# Editing an antibody against an FtsK gamma domain

The starting design is an antibody Fv that sits across short helices and adjoining loops of its target, an FtsK gamma domain-containing protein from Succinatimonas hippei. Every structure and binding outcome here is computed, not measured.

Target sequence: MRSFIMSKVKMGKDDPLFKTAQLFAEKYYQRNREKITPTCLQSNFGIGYPRAKKLYLAILENESKK

Starting design: VH: EVQLQQSGPELVKPGASVKMSCKASGYTSTNYLMNWVKQSHGKSLEWIGRINPGLDLTFYNQKFKGKATLTVDKSSRTAHMELRSLTSADSALYFCVRIYFIGDDIDAYWGQGTTVTVSS VL: DILLTQSPAILSVSPGERVSFSCRASQSVSNMLHWYQQRTNGSPRLVIKYASTLASGIPSRFSGSGSGTDFTLSINSVESEDIADYYCQQSYYEPDTFGGGTKLEIK

Backbone model:
Amino acid sequence: MRSFIMSKVKMGKDDPLFKTAQLFAEKYYQRNREKITPTCLQSNFGIGYPRAKKLYLAILENESKK
Amino acid sequence: EVQLQQSGPELVKPGASVKMSCKASGYTSTNYLMNWVKQSHGKSLEWIGRINPGLDLTFYNQKFKGKATLTVDKSSRTAHMELRSLTSADSALYFCVRIYFIGDDIDAYWGQGTTVTVSS
Amino acid sequence: DILLTQSPAILSVSPGERVSFSCRASQSVSNMLHWYQQRTNGSPRLVIKYASTLASGIPSRFSGSGSGTDFTLSINSVESEDIADYYCQQSYYEPDTFGGGTKLEIK
């Protein structure tokens, strides 16, 4: 992801990292039998918490449609 | 456990480039972030950027975009940072910092630092 | 960028005294504030993570408290090995930022 500081935070599903985050969350569950958390996304991706939270919520929303 | 060995000090002229290395030894996880931090005179610490090689993601502090280039050679467990177009403002101590993840928790291991001195 | 203001710049105390380091953030960083120790000629070492959690290998005389914008690192009985510079760092907002540091001296 871009390191552009606070000028713009992407919406969850429109975030360029969304597909990568979604795949990471699926692998994380398979490996650990635990659902992803926003802090786990933050730590592994090296992104800020607000961005990690939006990605997390988008992942949850996408899972509920299936 | 994990030790990070950084390359030796660099004395360089303005306008040049330098590429420093950070090699991991000991048992290492593949789930980590390799970070780089600049420490200037007066103790100021600044985050330069980070790589997650497992996810093939690289992030830069906007202040260092165009100045620093971060790479990782996974096979040799060596990270590199190249600084270009050096000026006296780039003279500093540069650390690599490996951050490991344990669920929602973290640990951090710092290299010994590489001194860069830019002089005419 | 989140500004972290550490005060005072220098703390001078006698051995065995309790000491507290202050770090104030320009806006809330939740509990995502970490403390590092850097001894002379050494590399930084993580002391407190997530405002109040003691890092591995750190003596229990170290503790951290606070959330949001006001954070404190404390040493309840200072020892000579604690002579160092102490930095706070936030990880809530990009980019990560550090405070200017507080130097601990022993009288």

Numbering runs sequentially along each chain. Heavy L55, L57 and F59 cover a hydrophobic patch formed by target L17, F24, F45 and I47, while heavy R50 and N52 hydrogen-bond to the target backbone. Heavy CDR3 reaches target T37, T39, S43 and N44, and the light chain gathers around target Q42, Y49 and P50.

Each design is made from the parent sequence, meaning the best so far, and compared with it.

## Heavy L33I

What is the expected affinity change for heavy L33I? A decrease. In heavy CDR1, leucine rests on target G46, whereas isoleucine meets target N44. The pose shifts, and although heavy F59 gains contacts, heavy L57, F101 and D104 lose some. Branching nearer the backbone may unsettle the fit in this parent sequence.

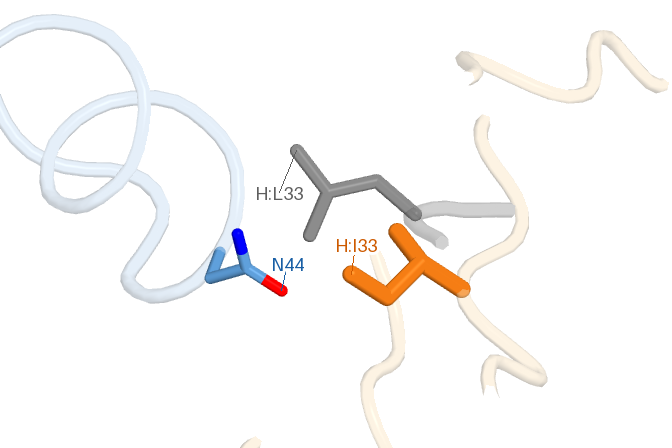
Heavy L33I beside target N44, with the old binder overlaid on the new pose, the old side chain gray, the new orange and the target blue. Throughout, dashed lines are the polar contacts of just the one model drawn; the text counts only contacts that most of the models share.

## Heavy F101Y and light S91G

Are heavy F101Y and light S91G predicted to disrupt association? Yes. Heavy F101 lies against target S43 and N44, and the light S91 backbone hydrogen-bonds to target Q42. The edited antibody cannot be placed reliably, so neither the added hydroxyl nor glycine's flexibility can be singled out.

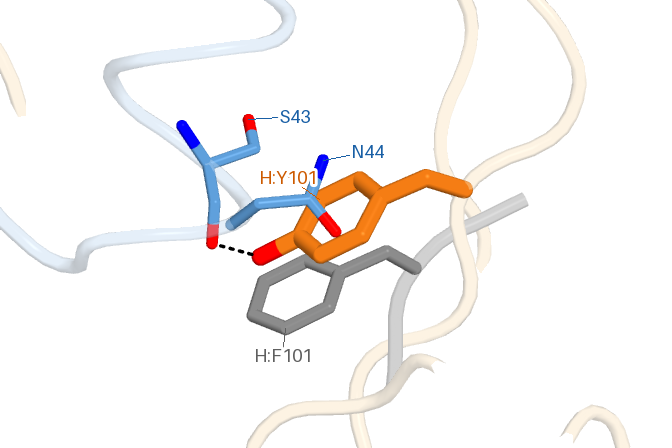
Heavy F101Y with target S43 and N44.

## Light M32R and S91F

How does light M32R with S91F stack up against the parent sequence on predicted binding? Ahead of it, and both edits are kept. Methionine only packs against target Q42 and Y49, while arginine retains the Y49 contact and hydrogen-bonds to target T39 and Q42. Light F91 preserves the backbone bond to target Q42 and adds packing there, and light Y50 gains contact with target T39. Either edit could supply the benefit.

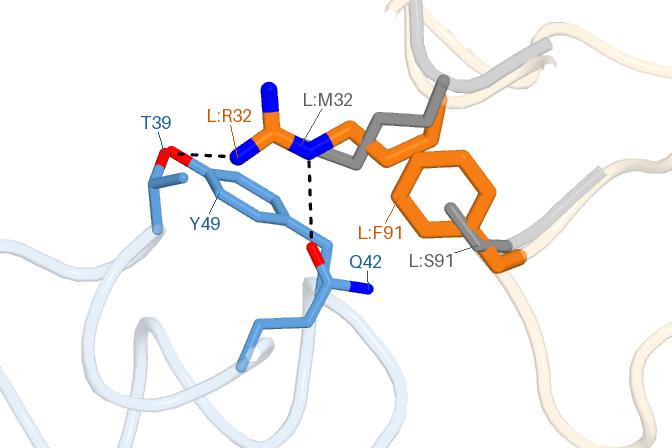
Light M32R and S91F with target T39, Q42 and Y49.

## Light Y92D and Y93H

What affinity change is expected from light Y92D and Y93H? A large decrease. In light CDR3, aspartate keeps the backbone bond to target Y49 but loses the ring's packing on target Y49 and P50. Histidine only grazes that proline, where light Y93 sits firmly. Heavy D104 also lets go of target T37 and T39. Lost aromatic cover is a plausible cause, though the edits cannot be separated.

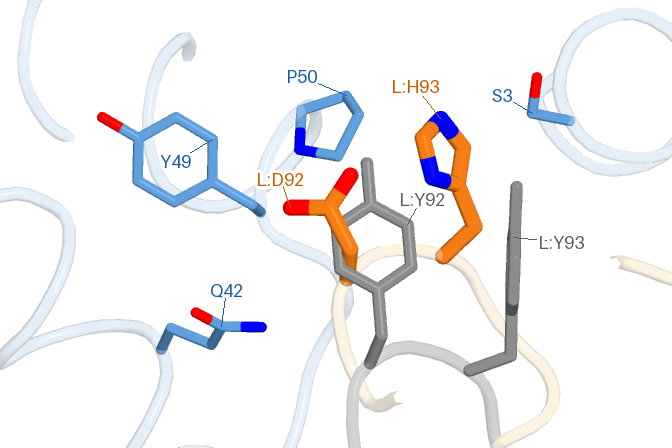
Light Y92D and Y93H with target Q42, Y49 and P50.

## Light S30E

Does light S30E disrupt the modelled association? No, it promotes it, and the edit joins the parent sequence. Serine has no lasting contact from this spot in light CDR1. The longer, negatively charged glutamate lies against target Y49 and forms a salt bridge with target K53, which probably explains the gain.

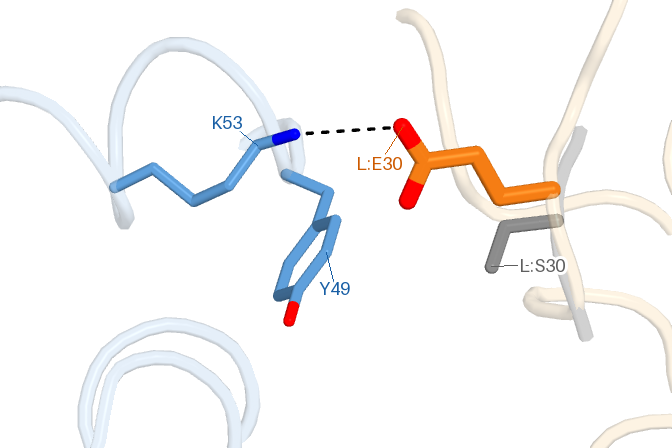
Light S30E with target Y49 and K53.

## Light Y50N and Y92L

Where do light Y50N and Y92L leave predicted binding? Far behind the parent sequence. They remove one ring from target T39 and another from target Y49 and P50, and no dependable pose emerges. The smaller side chains may cover these surfaces poorly, but their separate effects are unknown.

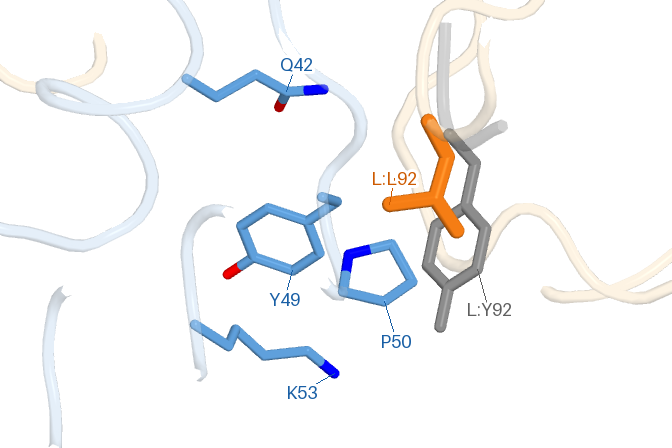
Light Y92L, overlaid on the earlier pose, with target Q42, Y49, P50 and K53.

## Heavy L55Y

What is the expected affinity change for heavy L55Y? None to speak of, so leucine stays. Tyrosine keeps the contact with target F45, trades target F24 for T20, and hydrogen-bonds to target N44. Heavy N31 meanwhile loses its own bond to that asparagine, so gains and losses may cancel.

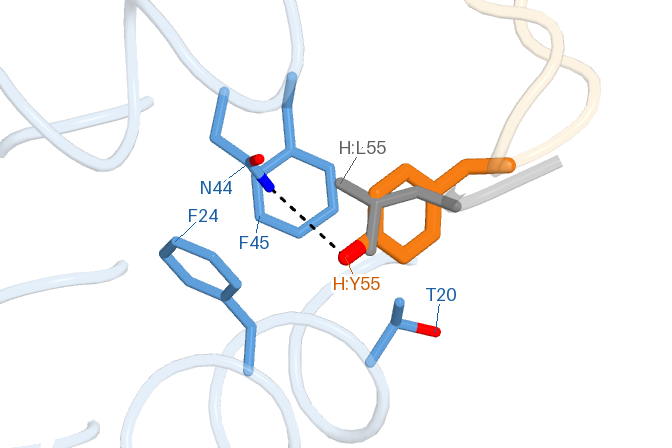
Heavy L55Y with target T20, F24, N44 and F45.

## Light Y50K

Is light Y50K predicted to disrupt association? Yes, severely. The tyrosine in light CDR2 presses on target T39, which lysine hardly reaches. Light E30 also loses its packing on target Y49, and heavy N31 its bond to target N44. A flexible, charged chain seems a poor substitute for a broad ring here.

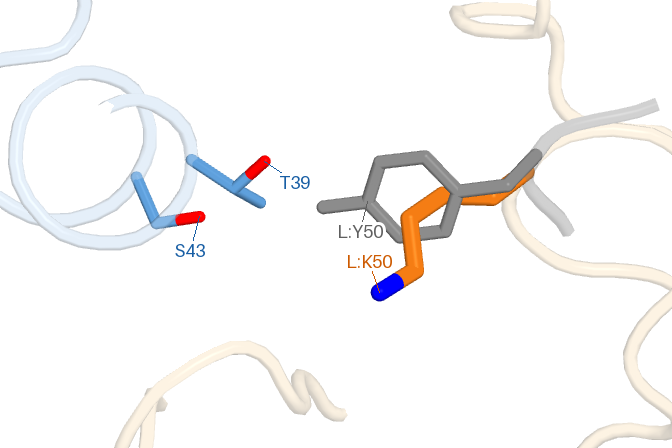
Light Y50K with target T39 and S43.

## Heavy F101N

How does heavy F101N compare with the parent sequence on predicted binding? Roughly level, and it is not kept. Phenylalanine lies against target S43 and N44, while asparagine hydrogen-bonds to both and still packs against the serine. These polar residues apparently accept hydrogen bonds in place of some nonpolar contact.

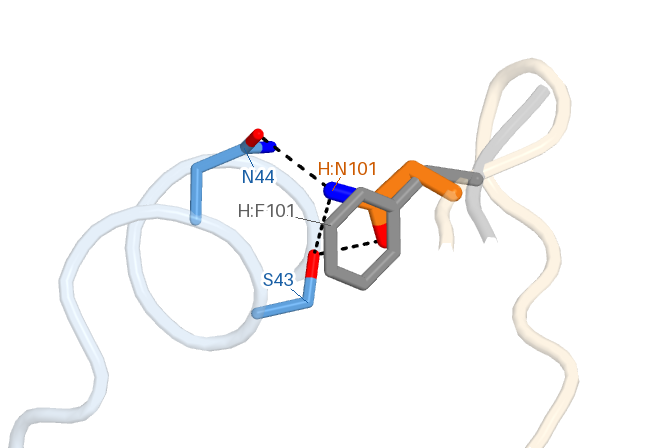
Heavy F101N with target S43 and N44.

## Light R32L

What should light R32L do to computed affinity? It lowers it sharply. Leucine still touches target Y49 but cannot replace arginine's hydrogen bonds, which in this parent sequence reach target T39, Q42 and Y49. Light E30 also loses its packing and its salt bridge to target K53, suggesting that arginine both grips the target and steadies its neighbour.

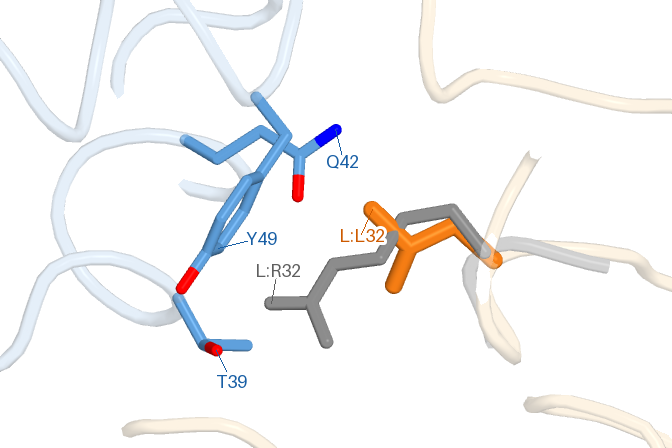
Light R32L with target T39, Q42 and Y49.

## Heavy L33T

Does heavy L33T disrupt the predicted association? No, it is essentially unaffected, and the parent sequence stands. Leucine by now only skims target S43, N44 and G46, and threonine skims the first two. There is probably little contact to lose.

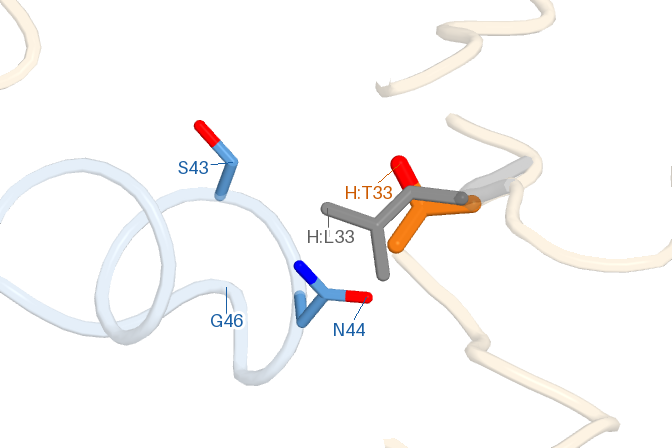
Heavy L33T with target S43, N44 and G46.

## Heavy L55A and light Y92H

How does the design with heavy L55A and light Y92H fare on modelled binding? Far behind the parent sequence. Alanine gives up leucine's hold on target F24 and F45, and heavy D104 loses packing on target T37 and T39. Histidine retains tyrosine's contacts with target Y49 and P50. This points toward the uncovered hydrophobic patch, without clearing the histidine.

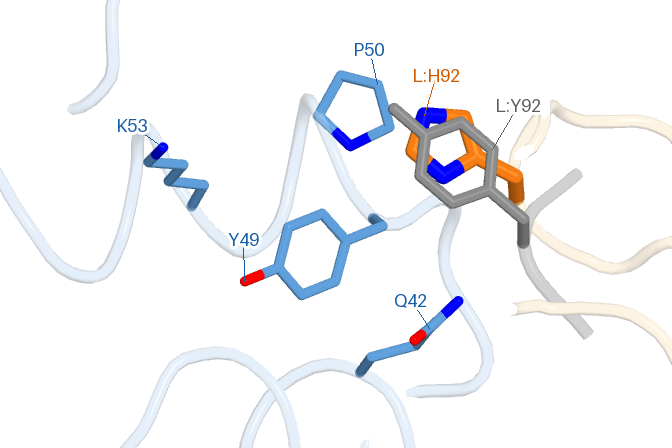
Light Y92H with target Q42, Y49, P50 and K53.

## Heavy F59L

What affinity change is predicted for heavy F59L? Hardly any, so it is set aside. Leucine keeps phenylalanine's contact with target I47 and adds one with target G46. This loop does not appear to need an aromatic partner.

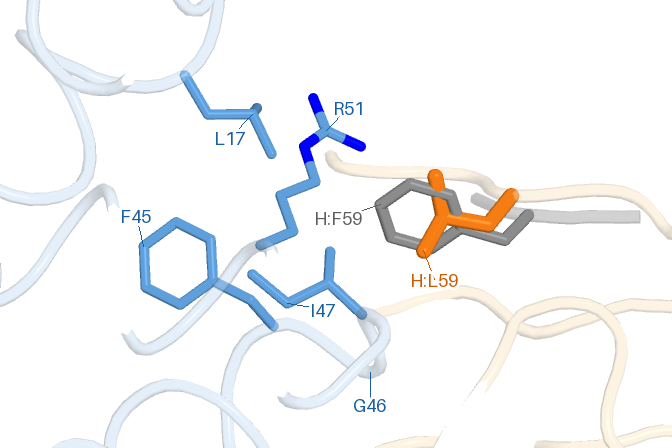
Heavy F59L with target G46, I47 and nearby residues.

## Heavy F59Y and I106S

Are heavy F59Y and I106S expected to disrupt association? No, it stays about the same, and neither is kept. Tyrosine rests on target I47 as phenylalanine does, while serine loses only isoleucine's glancing touch on target S43. Such small changes fit the level outcome.

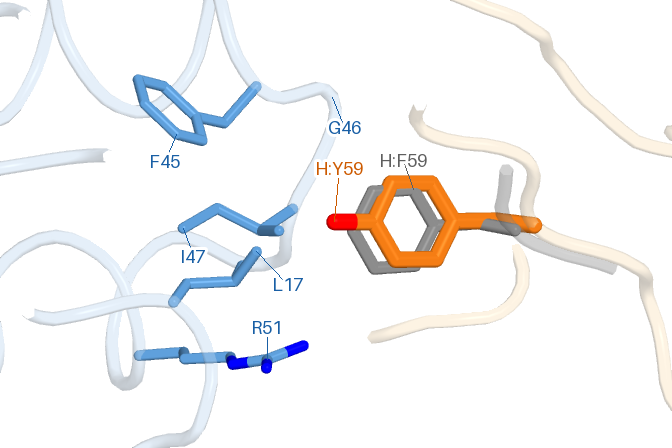
Heavy F59Y with target L17, F45, G46, I47 and R51.

## Heavy F101Y, light R32M and light E94Y

How do heavy F101Y, light R32M and light E94Y together stack up on predicted binding? Far behind the parent sequence, with no trustworthy pose. Before the edits, heavy F101 meets target S43 and N44, and light E94 touches target I47 and bonds to the target G48 backbone. Methionine cannot reproduce light R32's hydrogen bonds, a likely cost given light R32L, but either tyrosine may contribute.

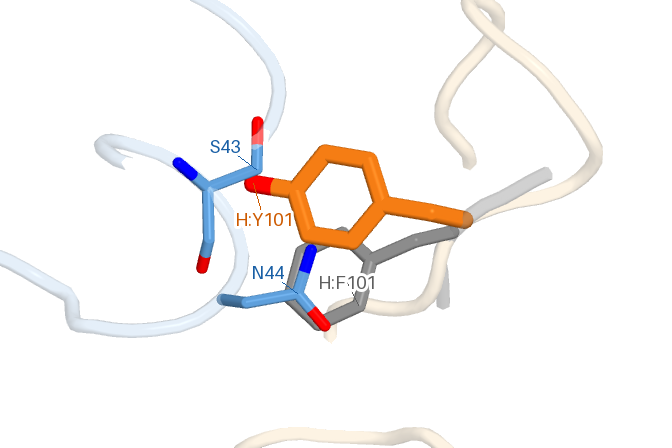
Heavy F101Y, overlaid on the earlier pose, with target S43 and N44.

## Heavy L33I, F59R and F101L

What is the expected affinity change for heavy L33I, F59R and F101L? An increase, and all three are carried forward. Like the residues they replace, heavy I33 brushes target S43, N44 and G46, heavy R59 rests on target I47, and heavy L101 lies against target S43 and N44. The arginine also comes near target R51, a potentially repulsive pairing. The contacts do not explain the gain. Heavy L33I alone sets the starting design back, so its effect may depend on context or be outweighed here.

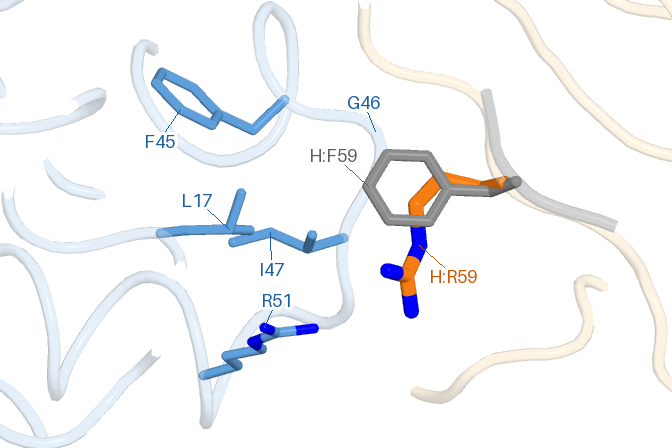
Heavy F59R with target I47, R51 and nearby residues.

## Heavy R50F

Does heavy R50F disrupt the computed association? Yes, so arginine stays. Phenylalanine spreads over target N44, F45 and G46 but cannot donate arginine's hydrogen bond to the G46 backbone. Heavy L101 also moves from target S43 and N44 to T39 and C40. The broader packing apparently fails to repay the lost bond.

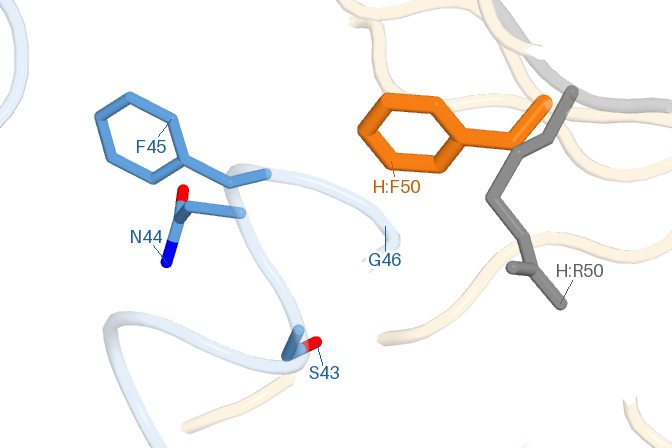
Heavy R50F with target S43, N44, F45 and G46.

## The resulting design

The best design combines light S30E, M32R and S91F with heavy L33I, F59R and F101L. Its interface is confidently modelled, and its predicted binding is far better than the starting design's.

Final sequence: VH: EVQLQQSGPELVKPGASVKMSCKASGYTSTNYIMNWVKQSHGKSLEWIGRINPGLDLTRYNQKFKGKATLTVDKSSRTAHMELRSLTSADSALYFCVRIYLIGDDIDAYWGQGTTVTVSS VL: DILLTQSPAILSVSPGERVSFSCRASQSVENRLHWYQQRTNGSPRLVIKYASTLASGIPSRFSGSGSGTDFTLSINSVESEDIADYYCQQFYYEPDTFGGGTKLEIK

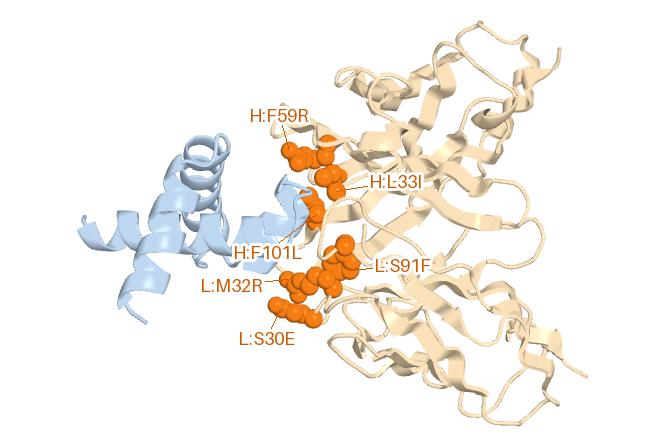
The whole final complex, with the target pale blue, the binder pale orange and side chains that differ from the start as orange spheres.

## What this target wants

On the light chain, the predictions favor glutamate at 30 to pair with target K53, and arginine at 32 to hydrogen-bond with target T39 and Q42. They also favor tyrosine at light 50 against target T39. Rings at light 91, 92 and 93 appear to suit target Q42, Y49 and P50, though that evidence comes from combined edits.

On the heavy chain, they favor arginine at 50 for the target G46 backbone, and probably a bulky side chain at 55 over target F45. Heavy N52, L57 and D104 also carry contacts but are never varied. Heavy 33, 59 and 101 are more permissive, with isoleucine, arginine and leucine the best combination tried.

The predictions argue against exchanging light R32 or heavy R50 for a nonpolar residue, or replacing the light chain's contacting tyrosines with small or charged ones. Extra contacts alone do not guarantee better predicted binding, particularly when they cost a hydrogen bond.